The target is the ribonuclease E inhibitor RraB from Antarcticibacterium.

Target sequence: MKYLNRIVISLFKSLGGNMMEKHPITHWFYFQEKKDLLKFEVHMNQIGFSTMGKDLERKSANDKFLLIVGRVEKLNEDSINFDTEDFIEIAAEYRGEYDGWETQIDN

Starting binder sequence: MIDYRAMSSRELYEFIHEGFGRFYERKRKKNPDLYGKDVIVPLYFEFFKENGIDTSNFDISVDDDGRIHVRPYAKPRER

Predicted complex (target, then binder):
């Protein structure tokens, strides 16, 4: 993910994003089992992330359940690189998959 | 052929920002009405395509409030 994080941060700046301000950054996770998602959610809440979205009913279009967690922070390459590597590993421990992050450009 | 994967973070930003800037100005010379978020976002994807930058693992979108969102994906999206 380090390459992708670098290109998206470059894009964020090019689109007018302010690296000196805090922004809501969300992280996206998919699970096969609701119980694993809920346990993972508790863990992520305990380490300082707020639940931003949860889809426990997407069975017909996708056999995976979605959790979105986030917090308000500065977009920092070293921090996001560490988090994305860490979240891949933590999600796997709960039999989930990390599927990247998102932020917005404040205009 | 530019290998953008080998660029430093500074070099990559300068390539995208300055490169898109020149690309956008060329497009505006042919169509001066090219402005706004609904035009800029597709133009970034055209710029990436012309420069051989793979867009399968990230997205740019505009929400209902007109805010631009950027998102890398851990797995490539099929488009």

The structures here are computed rather than measured, so every effect on binding is a prediction.

When Arg5Glu and Arg71Tyr are introduced into the starting binder, which serves as the reference, predicted binding declines. Glu5, in a loop, adds a backbone hydrogen bond to target Arg6. On the second strand, Arg71 lies against target Trp28 and Glu102 and donates a hydrogen bond to the backbone of Asp99. Tyrosine keeps only the Glu102 contact, and probably suits this acidic patch less well than a long cation does.

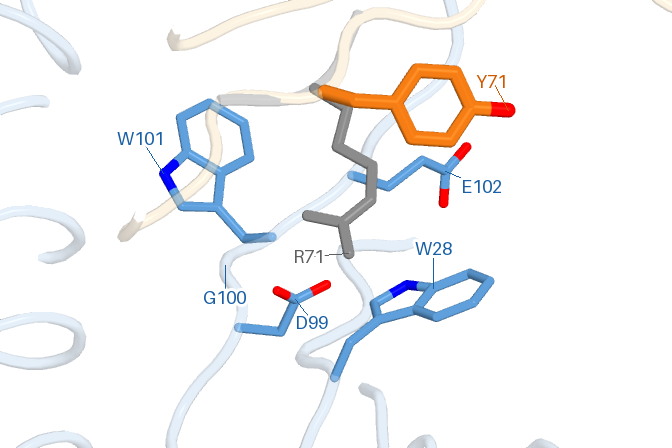
Arg71Tyr near target Trp28, Asp99 and Glu102, with the old side chain gray, the new one orange and target residues blue. The close-ups each come from a single predicted structure, whose polar contacts are dashed; the text follows the consensus of the predictions, so the two can differ.

Arg5Met, Ile60Met and His69Phe together are expected to leave binding about as it is. Met5 still touches target Tyr3, while Met60, on the first strand, only grazes target Leu11. Phe69 gives up histidine's hydrogen bond to target Glu102 but adds packing against Thr103. Binder Tyr44 also loses its hydrogen bonds to target Ser14, so gains and losses may cancel. The reference stands.

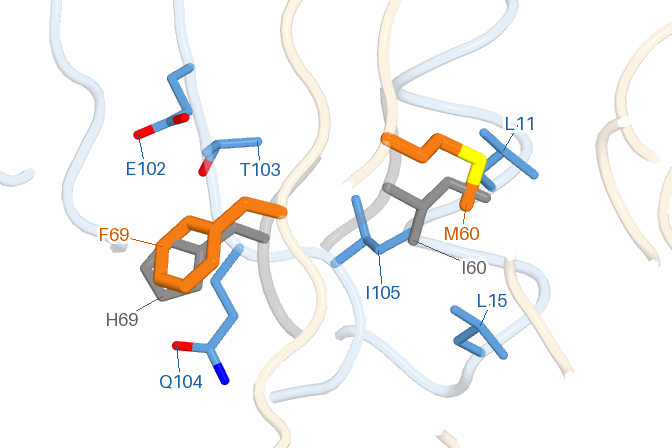
His69Phe and Ile60Met beside target Leu11, Glu102, Thr103 and Gln104.

For Tyr44Ile, Val70Tyr and Arg71Lys, the prediction is a large regression from the reference. Ile44, on the second helix, retains contact with target Leu11 and Leu15 but has no hydroxyl to offer Ser14. Lys71 loses target Trp28 and Asp99. Tyr70 touches more of the target than valine does, yet binder Ile68 loses its packing on target Leu15 and Ile105, which suggests crowding.

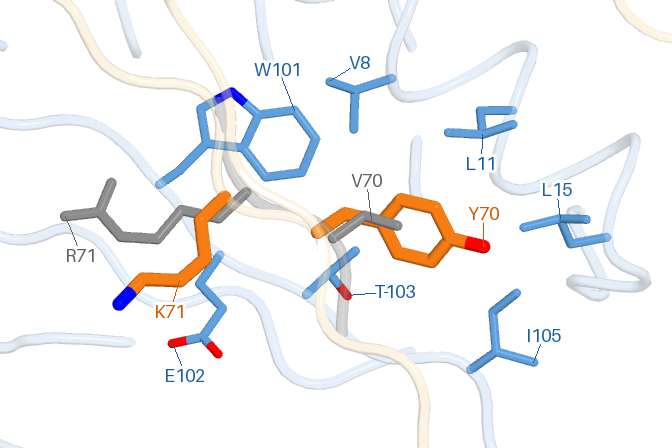
Val70Tyr and Arg71Lys among target Val8, Leu11, Leu15, Glu102 and Ile105.

Should Ser8His and Lys37Arg be adopted, the target is predicted to be held about equally tightly. Loop position 8 hardly reaches target Arg6 with either side chain. Arg37, on the second helix, turns a glancing contact with the target's terminal Asn107 into a hydrogen bond. Such an exposed bond competes with water and may be worth little. Neither change is kept.

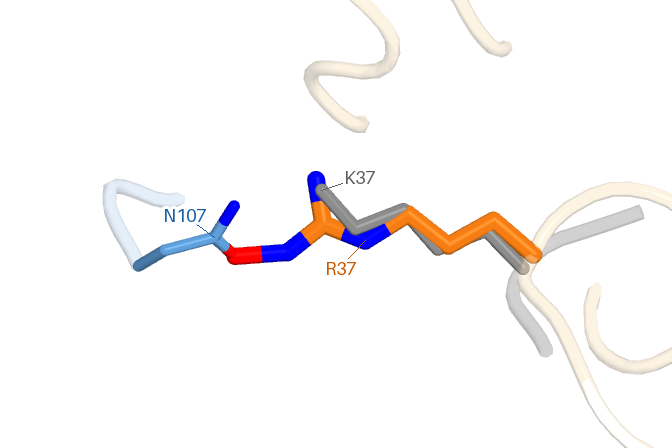
Lys37Arg beside target Asn107.

One would expect the mutant with Phe58Ile and Ala74Val to bind about as tightly as the reference. On the first strand, Ile58 keeps target Ile7 and Val8 and exchanges Leu11 for Leu4. In the loop after the second strand, Val74 preserves the backbone hydrogen bond to target Asp99 and reaches Met1 and Tyr98. Both sites appear to tolerate a branched hydrophobic residue, but the reference stays.

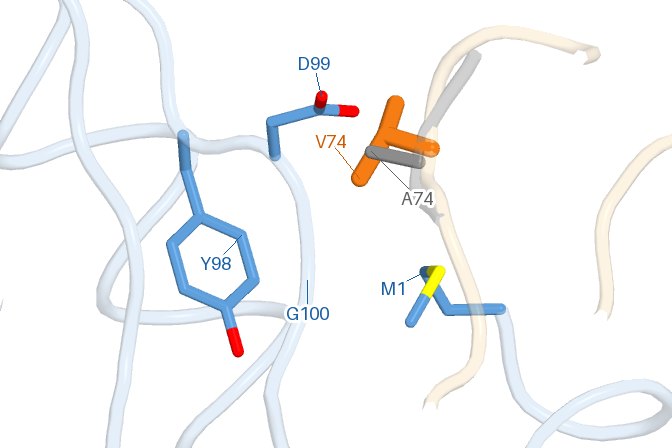
Ala74Val near target Met1, Tyr98 and Asp99.

With Lys37Leu and Tyr44Asn in place, modelled binding declines. Leu37 loses what little contact lysine has. Asn44 scarcely touches target Leu11 and Leu15 and makes no hydrogen bond to Ser14, while binder Phe58 and Val70 also lose Leu11. A short amide seems a poor substitute for a ring that covers the leucines and carries a hydroxyl to the serine.

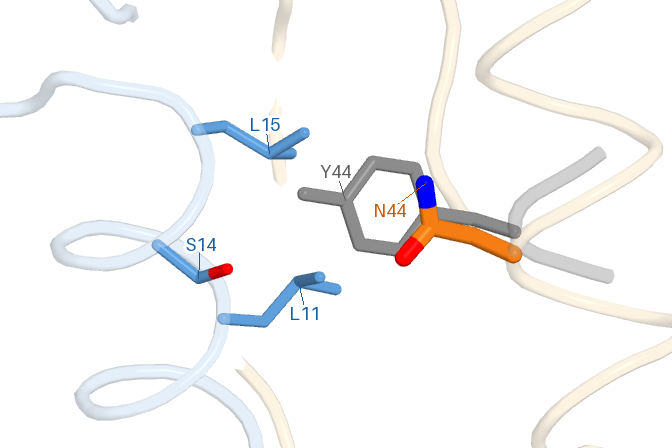
Tyr44Asn facing target Leu11, Ser14 and Leu15.

Ser9His, Ile40Glu and Lys75Tyr are expected to weaken binding. His9, on the first helix, keeps serine's hydrogen bond to target Glu77 and trades the one to Arg6 for Lys13. Glu40 replaces a hydrophobic residue at the edge of target Leu15 with a charge that finds no steady partner. Tyr75, in a loop, rests against target Glu97 but cannot reproduce lysine's salt bridge. Any of these could contribute.

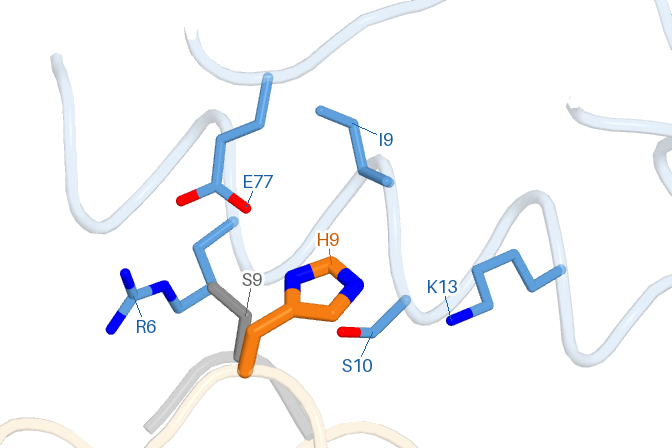
Ser9His near target Arg6, Lys13 and Glu77.

For Arg5Glu with Tyr73Phe, the prediction is an improvement, and this mutant becomes the reference. Glu5 again touches target Tyr3 and gains a backbone hydrogen bond to Arg6, although binder Ser9 loses its contacts with that arginine. Removing a positive charge near Arg6 may help. Position 73, on the second strand, only brushes target Met1, Leu4 and Asp99 with either ring, so its contacts explain little. The gain belongs to the pair.

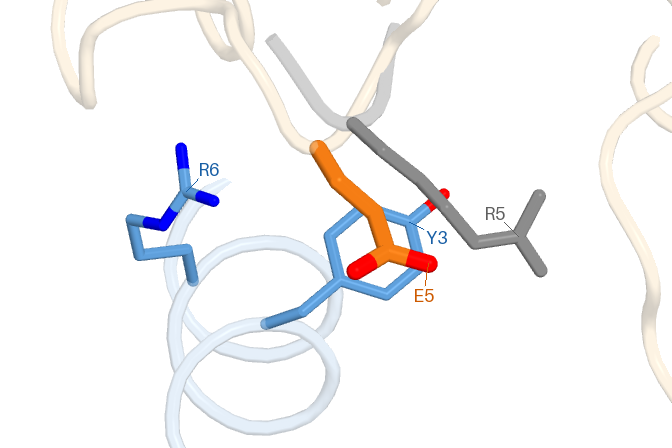
Arg5Glu beside target Tyr3 and Arg6.

Should Tyr44Ile and Phe73His be adopted, the modelled hold on the target becomes much weaker. Ile44 again forfeits the hydrogen bond to target Ser14, and binder Phe48 and Phe58 lose Leu11. His73 gains a hydrogen bond to target Asp99, which apparently cannot make up for looser packing along the target's helix.

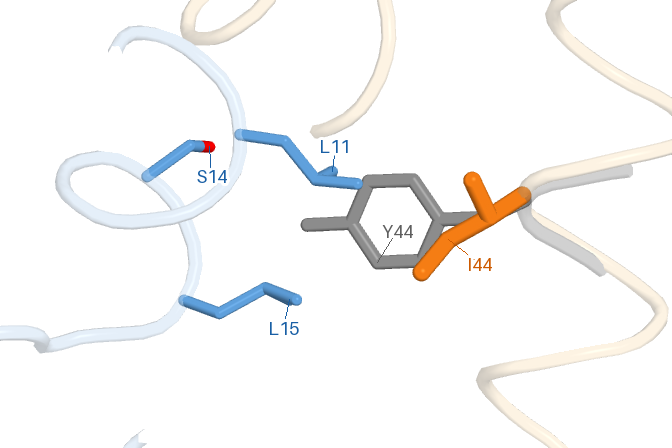
Tyr44Ile against target Leu11, Ser14 and Leu15.

One would expect the mutant with Ile68Leu and Arg71Pro to bind far more weakly, and no reliable bound arrangement emerges for it. In the reference, Ile68 contacts target Leu15 and pairs its backbone with Ile105, helping join the binder's second strand to the target's sheet. Leucine favors strands less than isoleucine does, while proline lacks an amide hydrogen and removes Arg71's side-chain contacts. Disrupted strand pairing is a plausible cause.

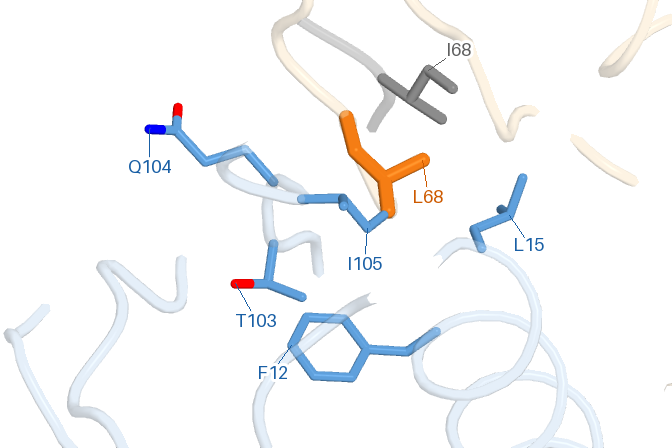
Ile68Leu, laid onto the earlier design's pose, near target Phe12, Leu15 and Ile105.

When Tyr4Ile, Phe58Tyr and Ala74Gly are introduced, predicted binding falls sharply. Ile4, in a loop, keeps target Tyr3 and adds Ile7. Tyr58 gains target Leu4 but loses Val8 and Leu11, perhaps because its hydroxyl is ill suited to these nonpolar surroundings. Gly74 loses the backbone hydrogen bond to target Asp99 and may leave the loop too flexible.

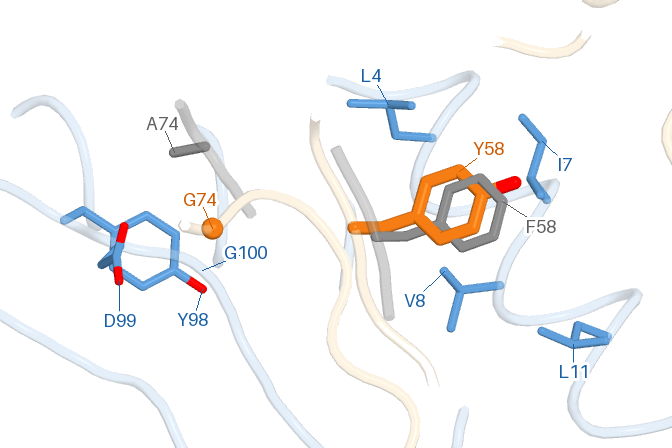
Phe58Tyr and Ala74Gly with target Leu4, Ile7, Val8, Leu11 and Asp99.

Tyr4Ile, Arg71Lys and Phe73Lys are expected to weaken binding greatly. Ile4 still touches target Tyr3, and both lysines form salt bridges with target Asp99. However, Lys71 lacks arginine's contact with target Trp101 and its hydrogen bond to the Asp99 backbone, and binder Val70 loses target Phe12. Complementary charge alone seems insufficient here; arginine's flat, many-donor guanidinium may matter too.

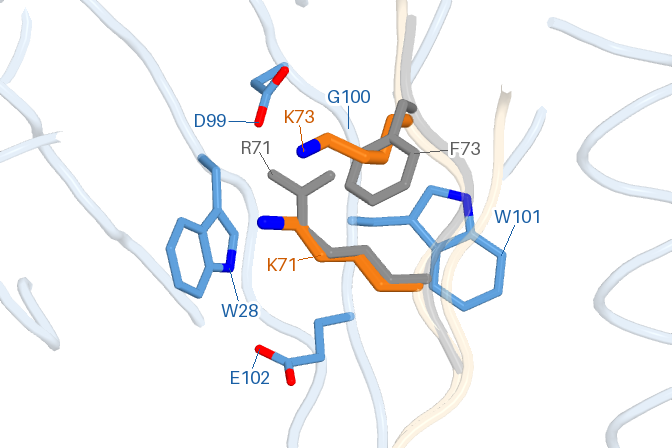
Arg71Lys and Phe73Lys near target Trp28, Asp99, Trp101 and Glu102.

For Met7Val, Ser9Ala and Phe73Ile, the computed result is a large regression. Val7 retains the loop's backbone hydrogen bond to target Arg6. Ala9 touches Arg6 but has no hydroxyl for target Glu77. Ile73 only skims target Leu4, and binder Ala74 and Lys75 lose their backbone bonds to target Asp99. The cost may come from either end of the interface.

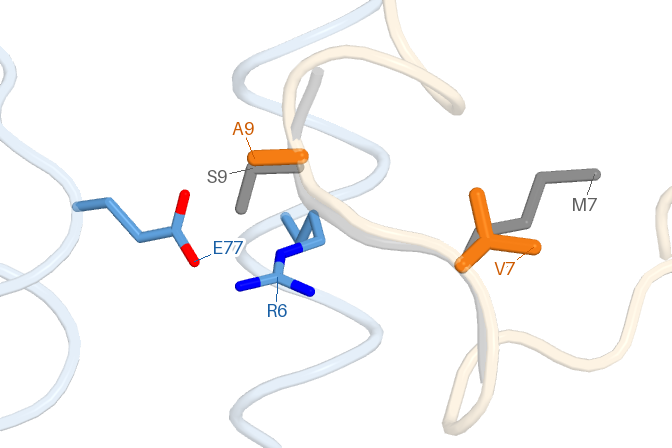
Ser9Ala and Met7Val beside target Arg6 and Glu77.

Should Tyr44Phe, Arg71Leu and Arg77Leu be adopted, the target is predicted to be held far more weakly. The mutant has no dependable modelled placement, so its contacts are unknown. The changes remove the hydroxyl that bonds to target Ser14 and both arginines that engage target Asp99, Arg77 doing so through a salt bridge from the terminal loop. Nonpolar replacements cannot supply these interactions.

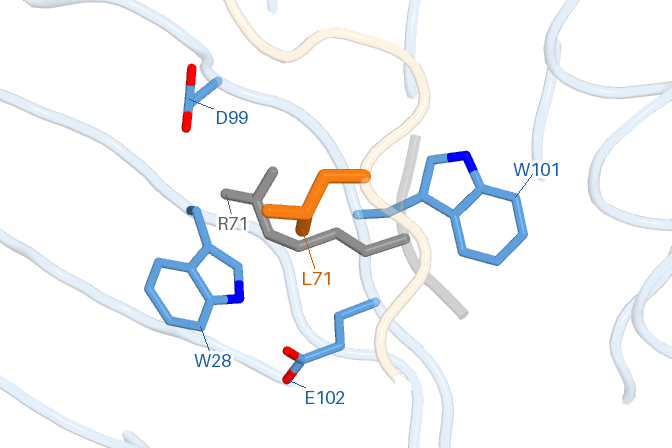
Arg71Leu near target Trp28, Asp99, Trp101 and Glu102.

One would expect the mutant with Glu5Val and Val70Asn to bind much more weakly than the reference. Val5 loses the backbone hydrogen bond to target Arg6. Asn70 still pairs its backbone with target Thr103 but gives up valine's packing on Val8, Leu11, Phe12 and Ile105. A polar amide is probably costly in this hydrophobic pocket, even where the strands remain paired.

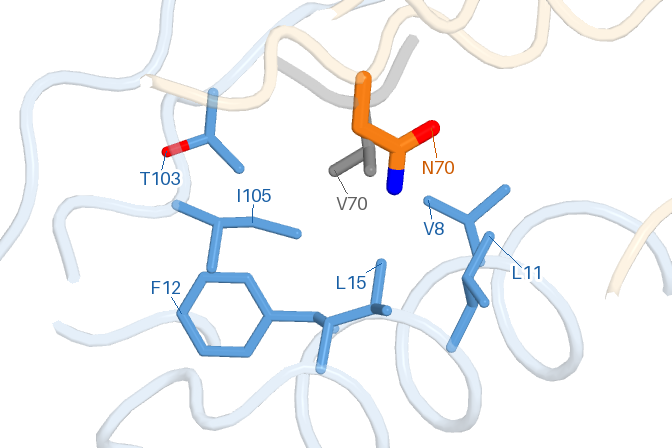
Val70Asn among target Val8, Leu11, Phe12, Thr103 and Ile105.

With Glu5Arg and Phe73Met introduced, predicted binding declines. Restoring Arg5 removes the backbone hydrogen bond to target Arg6 and returns a like charge to its neighborhood. Met73 is as marginal a contact as phenylalanine, but binder Arg77 loses its salt bridge with target Asp99. The result fits a preference for glutamate at position 5 without isolating it.

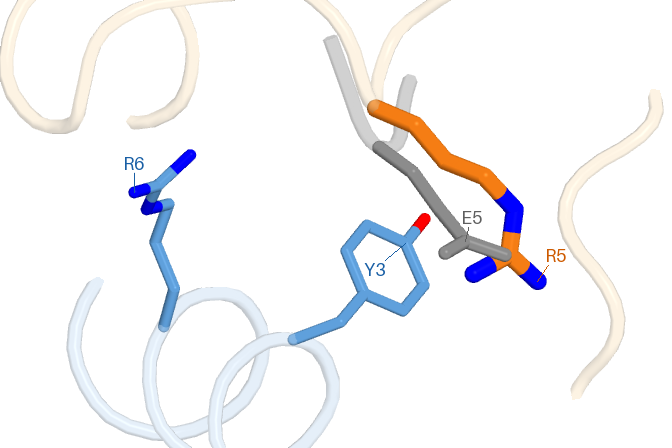
Glu5Arg beside target Tyr3 and Arg6.

Tyr13Phe, Phe48Leu and Pro72Ala are expected to improve binding, and this mutant becomes the reference. Phe13, on the first helix, keeps its packing on target Ser10, Lys13 and Ser14, though a hydrogen bond to Ser10 goes. Leu48, on the second helix, still meets target Leu11. Ala72 exchanges target Met1 and Val8 for Leu4 and gains a backbone hydrogen bond with Trp101. Alanine has the amide hydrogen that proline lacks, so extended strand pairing is an attractive explanation, although the changes are not tested separately.

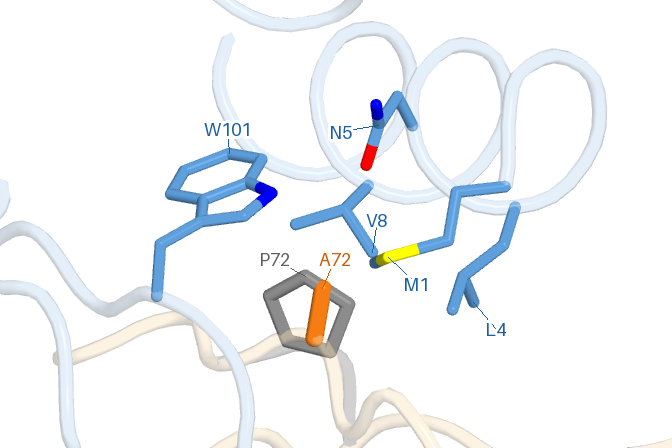
Pro72Ala near target Met1, Leu4, Val8 and Trp101.

The best design overall carries Arg5Glu, Tyr13Phe, Phe48Leu, Pro72Ala and Tyr73Phe. It is predicted to bind far better than the starting binder, with a confidently modelled interface.

Final binder sequence: MIDYEAMSSRELFEFIHEGFGRFYERKRKKNPDLYGKDVIVPLYFEFLKENGIDTSNFDISVDDDGRIHVRAFAKPRER

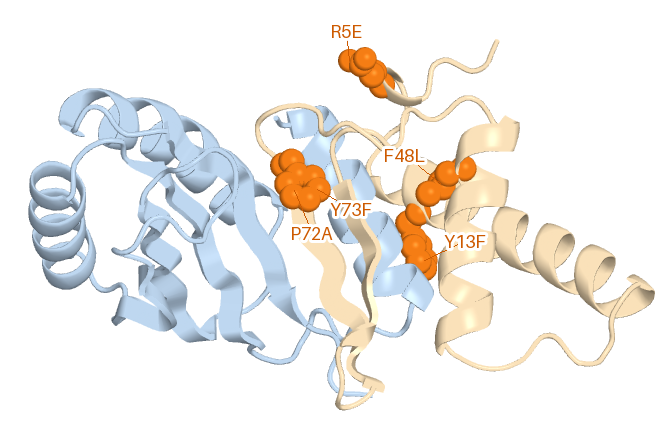
The final complex, with the target pale blue, the binder pale orange and the side chains that differ from the start as orange spheres.

The predictions favor a binder that extends the target's sheet while covering the hydrophobic face of its N-terminal helix. Binder Ile68, Val70, Ala72 and Ala74 pair their backbones with target Ile105, Thr103, Trp101 and Asp99. Position 70 appears to want a compact hydrophobic side chain, and position 72 a free backbone amide. Along the helix, the favored binder residues are nonpolar at 13, 48, 58 and 60, with tyrosine at 44 to cover target Leu11 and Leu15 and bond to Ser14. At the polar margins, the models favor Arg71, Lys75 and Arg77 facing target Asp99 and Glu97, Ser9 bonding to target Arg6 and Glu77, and Glu5 in combination with Phe73.

Because the changes come in groups, the cautions are inferences. Every mutant that replaces Tyr44, Val70, Arg71 or Phe73 is predicted to bind more weakly. The models also argue against proline in the pairing strand, glycine at 74, polar groups at 58 or 70, and new hydrogen bonds or salt bridges that come at the expense of packing.